# Tuning a minibinder against a DUF952 protein

The target is a DUF952 domain-containing protein from the cyanobacterial family Leptolyngbyaceae, possibly one domain of a longer chain. Its site combines aromatic and aliphatic side chains with a few polar and acidic ones.

Target sequence: MGIDQLILHITTRDRAEIAQRTGVYRADSLDTEGFIHCSTQDQVIWVANQFYAGQRDLVLLCIDPQKVNSEIRYEAVEGVGTFPHIYGELNADAIVKILDFPPHADGTFLLPNNL

Starting minibinder, 63 residues: MSLEEAIEQSPPEVREFFEKYEGEGEQGEVKAIFESMDYLQKSNEPDAKRLYAEHRAILFSFI

Predicted complex (target, then binder):
Amino acid sequence: MGIDQLILHITTRDRAEIAQRTGVYRADSLDTEGFIHCSTQDQVIWVANQFYAGQRDLVLLCIDPQKVNSEIRYEAVEGVGTFPHIYGELNADAIVKILDFPPHADGTFLLPNNL
Amino acid sequence: MSLEEAIEQSPPEVREFFEKYEGEGEQGEVKAIFESMDYLQKSNEPDAKRLYAEHRAILFSFI
Repeated sequence: MGIDQLILHITTRDRAEIAQRTGVYRADSLDTEGFIHCSTQDQVIWVANQFYAGQRDLVLLCIDPQKVNSEIRYEAVEGVGTFPHIYGELNADAIVKILDFPPHADGTFLLPNNL
Repeated sequence: MSLEEAIEQSPPEVREFFEKYEGEGEQGEVKAIFESMDYLQKSNEPDAKRLYAEHRAILFSFI
């Protein structure tokens, strides 16, 4: 249960900038599914390559779960893993770091060195 | 697109994957979607690439 429980969210630079300006981050999934999709450090590259390949202008939101006001549920998907989900808006002061997350030339992603 | 709509537009093999895992709830759906994506990725069907993308978007909703 250590402090290495930071959770990660992939989003666009524009949406991250809006969140920093307004104090609140919303993903479209909050409206359609009721939660914001997150990943652990061990999951995020698989998620990026599976669902975000070739997308540019992405950033990683590095989130301290202890600072998140909305409920966090860790929900299992058999054969895939247990994923963090934020059931509500994300207060921006829970975002401890925002990292550029560009794809390589072949469209795939690697974990940033400065995570 | 809904999962049922994606299955209806897909080749009949895709529905068979969902029947194979019937009764396993959400996790059975995830398994069937992975098999559907693998099948569609290898398929010659004219809509296979589009339907692959539709099934992938549904998979993402579980993650």

The target's helices supply E33, W46, V47, Q50 and F51 to the site, its strands H37, C38, V77, V80, F83 and H85, and its loops F35, Y52 and E78. The binder meets this surface with helix 3, helix 4 and its C-terminal residue.

All structures and binding effects described here are computed, not measured. Each step edits the best design so far and is compared with it, and edited positions always belong to the binder.

## Step 1: Positions 27 and 61

The edits are Q to N at position 27 and S to W at position 61. Q27, in helix 3, rests against target E78, while S61, in helix 4, only grazes target E33, F35 and H37.

The predicted effect is negative, and the starting design stays. The variant cannot be placed reliably on the target. Tryptophan may be too bulky here, but either edit could be responsible.

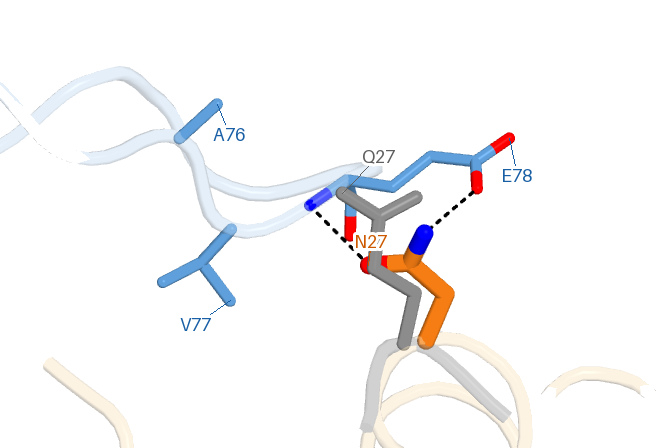
Q to N at position 27 near target A76, V77 and E78, with the old side chain gray, the new one orange and target residues blue. Here and below, any dashes link polar atoms that lie close in one sampled model; the text follows the consensus of the predictions, so the two can differ.

## Step 2: Positions 56 and 60

Helix 4 takes R to K at position 56 and F to R at position 60. Both original residues lie against target F51, and F60 also reaches target Y52.

The modelled interface deteriorates, and no dependable binding mode emerges. Lysine preserves the charge at 56, whereas arginine at 60 puts a new charge among aromatic rings, making it the likelier culprit.

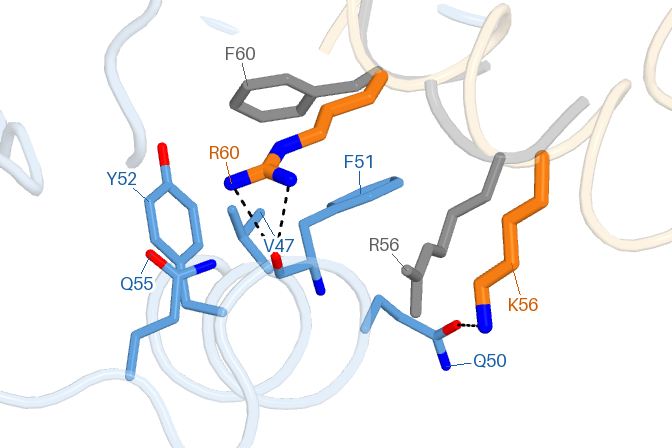
R to K at position 56 and F to R at position 60, near target Q50, F51 and Y52.

## Step 3: Position 30

V to W at position 30 enlarges a helix 3 residue that sits against target V77.

The predicted effect is negative, so valine stays. With the variant's placement uncertain, the reason is an inference: a close fit between valines probably leaves little room for an indole ring.

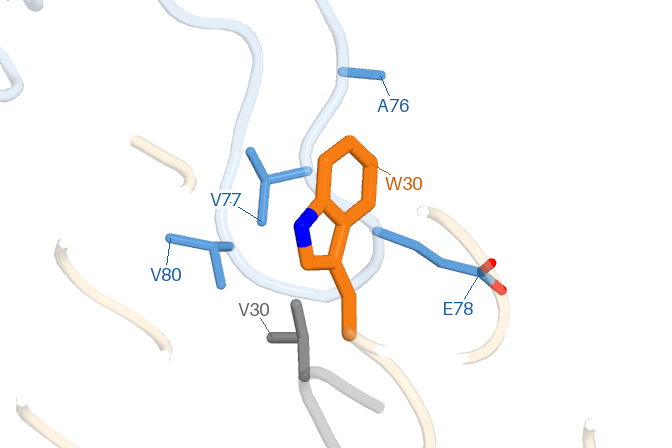
V to W at position 30, beside target A76, V77, E78 and V80.

## Step 4: Position 31

K to N at position 31 removes a charge from helix 3, where the lysine has no persistent contact with the target.

The modelled interface is essentially unchanged, and the edit is not kept. Asparagine finds no lasting partner either, which probably explains the indifference.

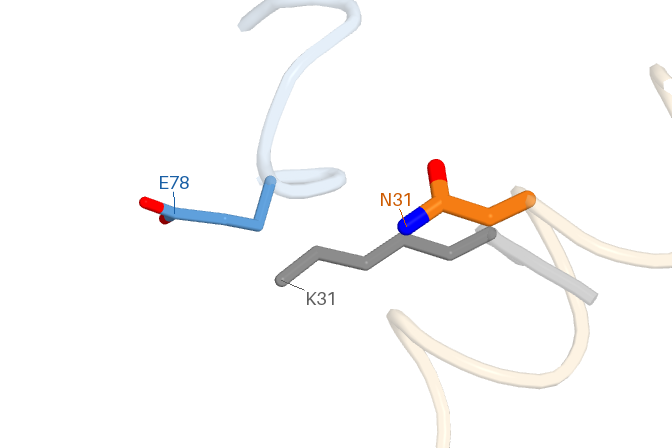
K to N at position 31, with target E78.

## Step 5: Position 60

F to T at position 60 replaces the ring that lies against target F51 and Y52 with a small, polar, branched side chain.

The modelled interface deteriorates, and phenylalanine is retained. No trustworthy pose is found, but threonine presumably cannot cover the aromatic surface as the ring does, and it is less at home in a helix.

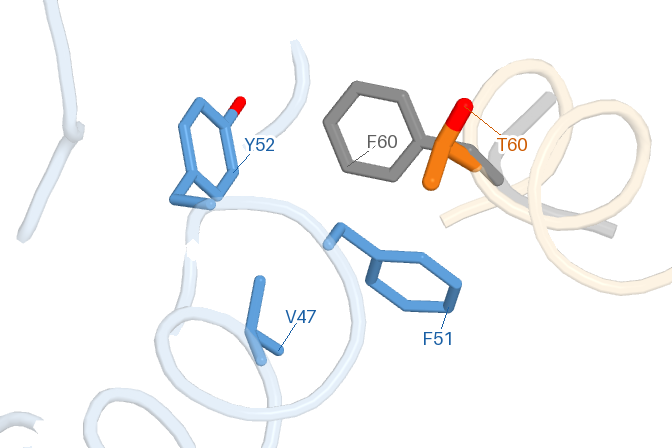
F to T at position 60, near target V47, F51 and Y52.

## Step 6: Position 61

S to R at position 61 puts a long, basic side chain where serine just brushes target E33, F35 and H37.

The predicted effect is positive, and this becomes the best design so far. R61 lies against target E33, so longer reach and complementary charge are plausible reasons, although no salt bridge is seen between them. Elsewhere, binder K31 gains contact with target E78, and binder F34 loses contact with target W46.

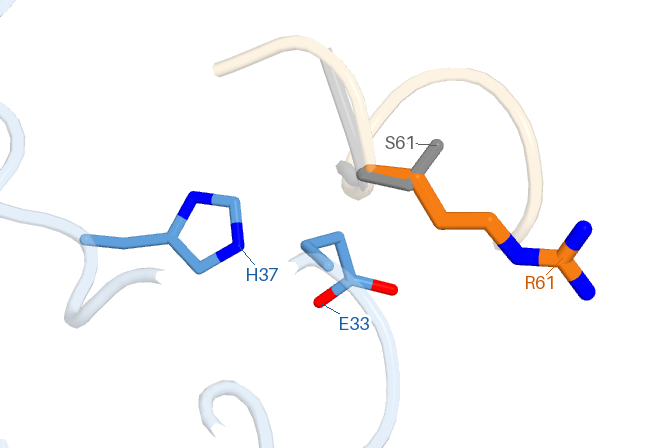
S to R at position 61, with target E33 and H37.

## Step 7: Position 27

The edit is Q to S at position 27. In the current model, the glutamine touches target E78 and hydrogen-bonds to the backbone of target A76.

The modelled interface improves, and S27 is carried forward with R61. Serine gives up the backbone bond but stays against E78 and hydrogen-bonds to it, suggesting that a short hydroxyl side chain suits this carboxylate. Binder F62 also gains contact with target V77, while binder K31 loses its packing and salt bridge with E78.

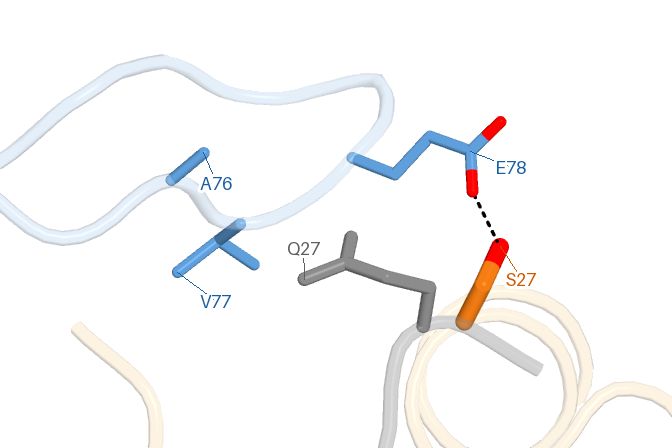
Q to S at position 27, beside target A76, V77 and E78.

## Step 8: Positions 30 and 59

V to W at position 30 is paired with L to K at position 59, in helix 4. The valine contacts target V77, and the leucine target F51.

Here the predicted effect is strongly negative, with no credible docked arrangement. Tryptophan was already unfavorable alone. Lysine may add the cost of a charge against a hydrophobic ring, but its share cannot be separated.

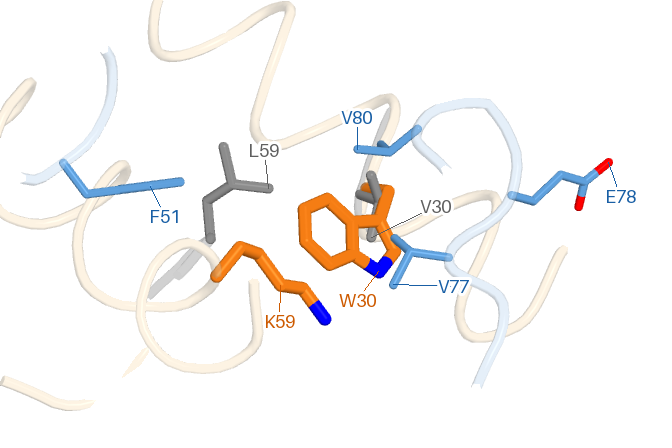
V to W at position 30 and L to K at position 59, laid onto the earlier design's pose, with target F51, V77, E78 and V80.

## Step 9: Position 56

R to F at position 56 offers an aromatic ring in place of the arginine that leans on target F51.

The modelled interface deteriorates sharply, so arginine stays. The binder has no well-defined placement to inspect. Possibly a rigid, nonpolar ring fits poorly so close to the amide of target Q50.

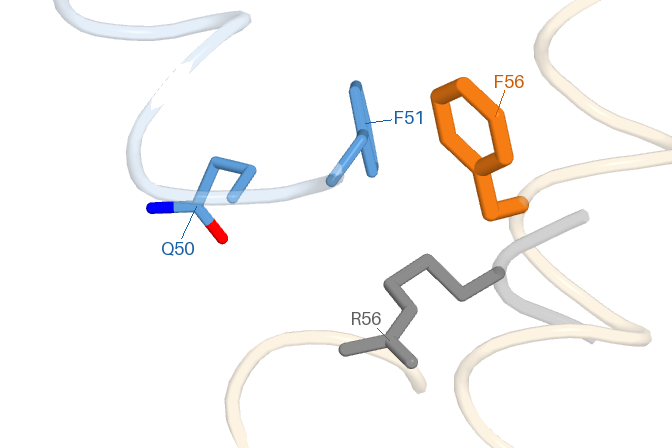
R to F at position 56, with target Q50 and F51.

## Step 10: Position 60

F to R at position 60 now comes alone, removing the ring that meets target F51 and Y52.

The predicted effect is strongly negative, and the pose becomes unreliable. This edit is therefore harmful without any change at 56, probably because the aromatic patch is a poor setting for a flexible, charged side chain.

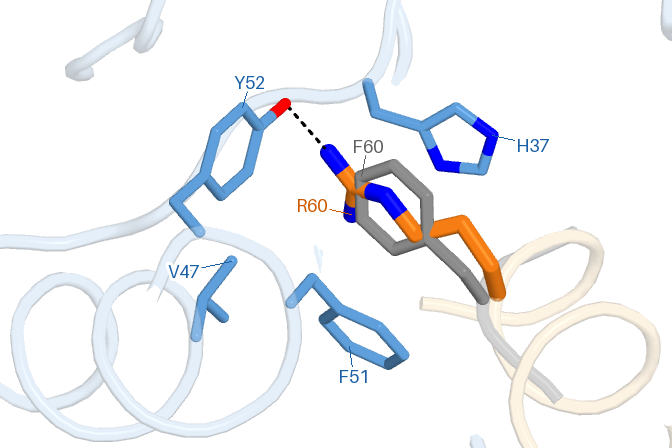
F to R at position 60, near target H37, V47, F51 and Y52.

## Step 11: Positions 37 and 56

M to L at position 37, in helix 3, accompanies R to N at position 56. The methionine skims target Q50, and the arginine rests on target F51.

The modelled interface improves, and both edits join the best design so far. N56 keeps the F51 contact and hydrogen-bonds to both the side chain and the backbone of target Q50. The binder's own Y52 also gains a hydrogen bond to Q50, while L37 remains marginal. This network points to asparagine as the main contributor, though neither edit is tested alone.

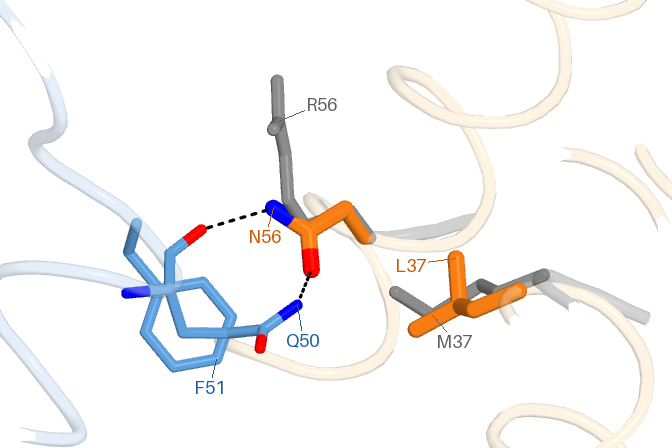
M to L at position 37 and R to N at position 56, with target Q50 and F51.

## Step 12: Positions 30 and 56

The edits are V to F at position 30 and N to S at position 56. V30 touches target V77, while N56 bonds to target Q50 and lies against F51.

The predicted effect is strongly negative, and neither is kept. F30 contacts target V77 and E78, but S56 loses the hydrogen bonds and hardly reaches Q50 or F51. Serine seems too short for the job, and the larger ring at 30 may carry its own cost.

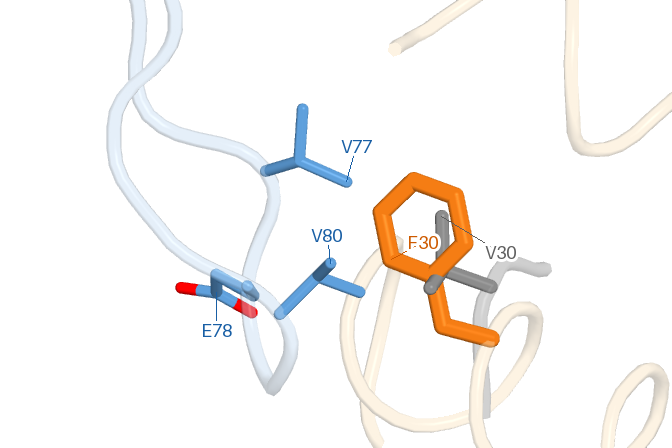
V to F at position 30, beside target V77, E78 and V80.

## Step 13: Positions 34 and 60

This step combines F to I at position 34 with F to I at position 60. F34, in helix 3, lies against target W46 and V80 in the current model, and F60 against target F51 and Y52.

The modelled interface deteriorates, so both rings stay. I34 keeps only a glancing contact with V80, and I60 holds F51 but loses target Y52. A salt bridge regained between binder K31 and target E78 does not compensate. Hydrophobicity alone seems insufficient without the reach of a ring, at one position or both.

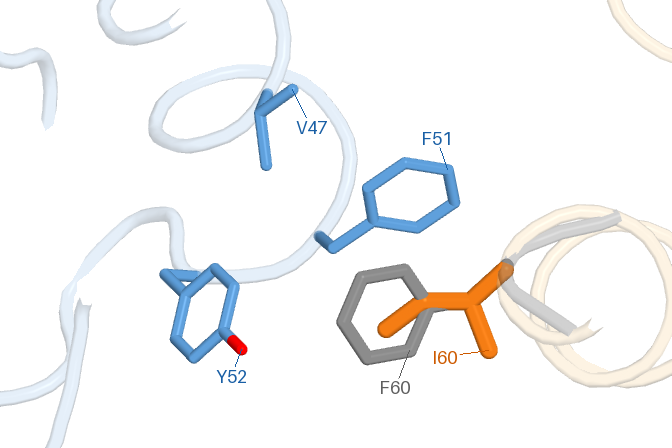
F to I at position 60, near target V47, F51 and Y52.

## Step 14: Positions 37 and 56

L to N at position 37 comes with N to I at position 56. The leucine sits at the fringe of target Q50, whereas the asparagine hydrogen-bonds to it and contacts target F51.

The pair has a large negative predicted effect, and the binder's position is unresolved. Isoleucine has no side-chain donor or acceptor, and an amide at 37 apparently cannot stand in for the one removed at 56.

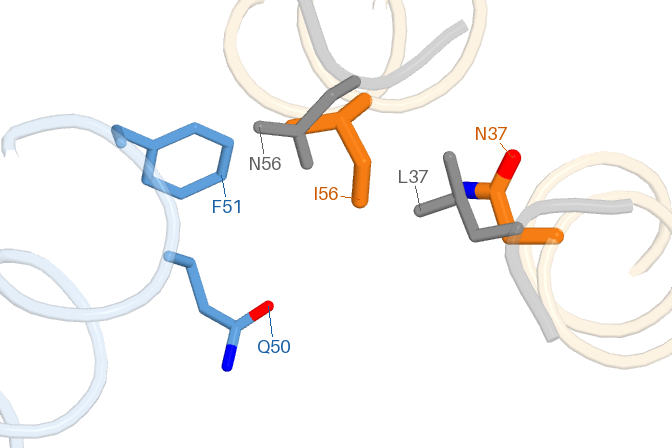
L to N at position 37 and N to I at position 56, with target Q50 and F51.

## Step 15: Position 56

N to V at position 56 changes only the residue that bonds to target Q50 and adjoins F51.

The modelled interface deteriorates severely, leaving no reliable pose. Valine is close to asparagine in size, so the missing hydrogen bonds are a likely cause, perhaps compounded by beta-branching within a helix. N56 stays.

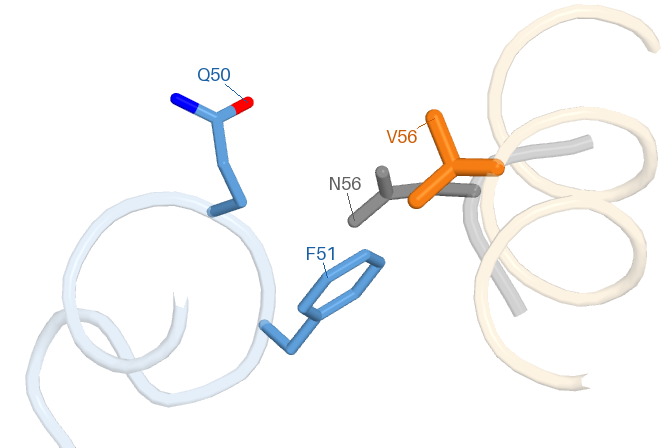
N to V at position 56, with target Q50 and F51.

## Step 16: Positions 61 and 62

At the end of helix 4, the edits are R to S at position 61 and F to S at position 62. R61 lies along target E33, and F62 lightly touches target V77 and H85.

The predicted effect is negative, and both are dropped. S61 returns to faint contacts with target E33, F35 and H37, while S62 only grazes V77. Losing arginine could account for this, in line with step 6, though F62 may also matter.

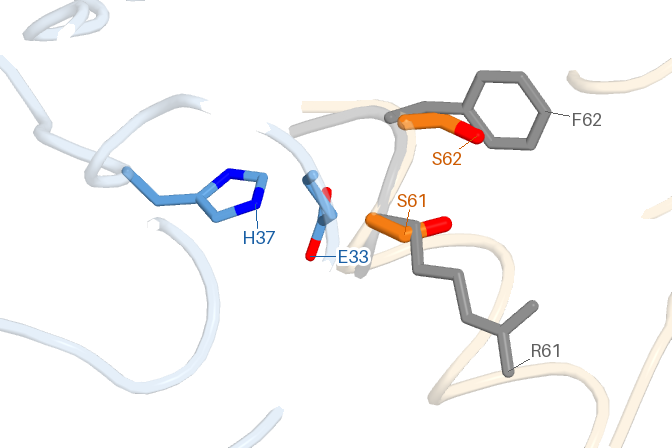
R to S at position 61 and F to S at position 62, with target E33 and H37.

## Step 17: Positions 17 and 49

F to L at position 17, in helix 2, is paired with K to P at position 49, in helix 4. Neither original residue consistently touches the target.

The predicted effect is neutral, and the best design so far stands. Both replacements also stay out of the interface. Proline often disrupts helices, and the contacts do not explain why it is tolerated here.

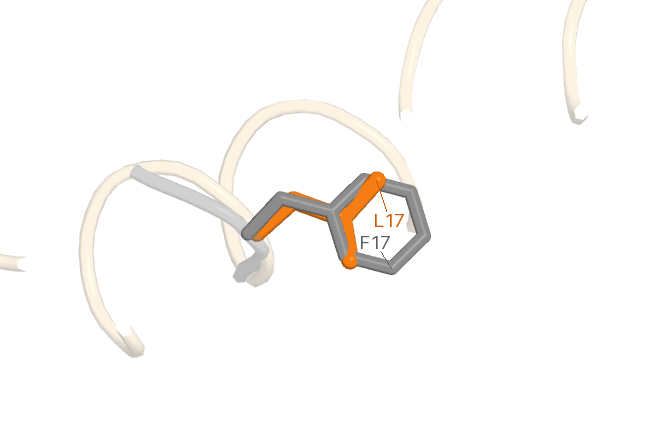
F to L at position 17, with no target residue close enough to be drawn.

## Step 18: Position 63

I to V at position 63 trims the binder's terminal loop residue, which nestles against target W46, F51 and F83 and hydrogen-bonds through its backbone to target H85.

The modelled interface holds steady, and isoleucine is retained. Valine makes the same contacts, including the backbone bond, so the extra carbon appears dispensable.

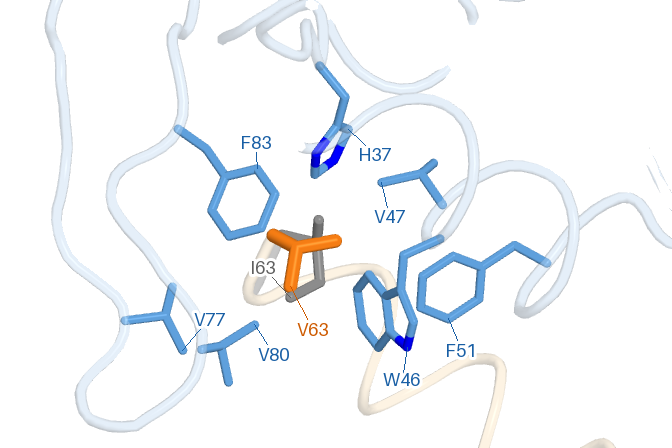
I to V at position 63, among target residues including W46, F51 and F83.

## The best design and what the target favors

The best design overall comes from step 11. It carries Q to S at position 27, M to L at position 37, R to N at position 56 and S to R at position 61. Its interface is confidently modelled and is predicted to be far better than that of the start.

Final sequence: MSLEEAIEQSPPEVREFFEKYEGEGESGEVKAIFESLDYLQKSNEPDAKRLYAEHNAILFRFI

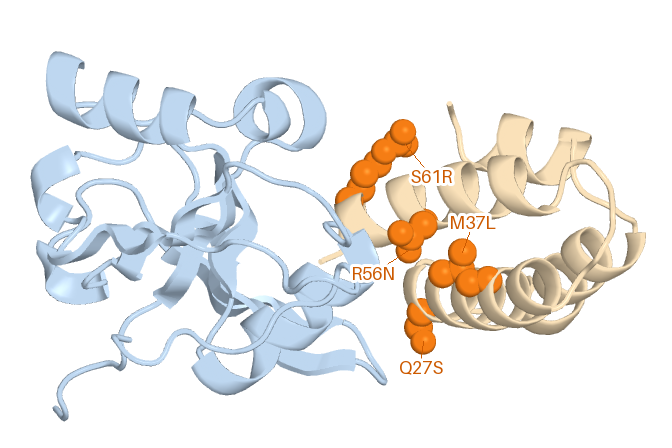
The whole final complex, with the target pale blue, the binder pale orange and side chains that differ from the start as orange spheres.

The predictions favor a hydrophobic center of well-matched shapes: binder V30 against target V77, F34 against target W46 and V80, L59 against target F51, and F60 against target F51 and Y52. At binder position 63, either isoleucine or valine serves to contact target W46, F51 and F83.

Around that center, they favor polar residues matched to particular partners: serine at 27 for target E78, arginine at 61 for target E33, and asparagine at 56 for target Q50, supported by binder Y52. Leucine at 37 has no demonstrated benefit of its own.

They disfavor tryptophan at 30, nonpolar side chains at 56, and threonine or arginine at 60. Paired edits also suggest, less firmly, avoiding phenylalanine at 30, isoleucine at 34 or 60, serine at 56 and lysine at 59.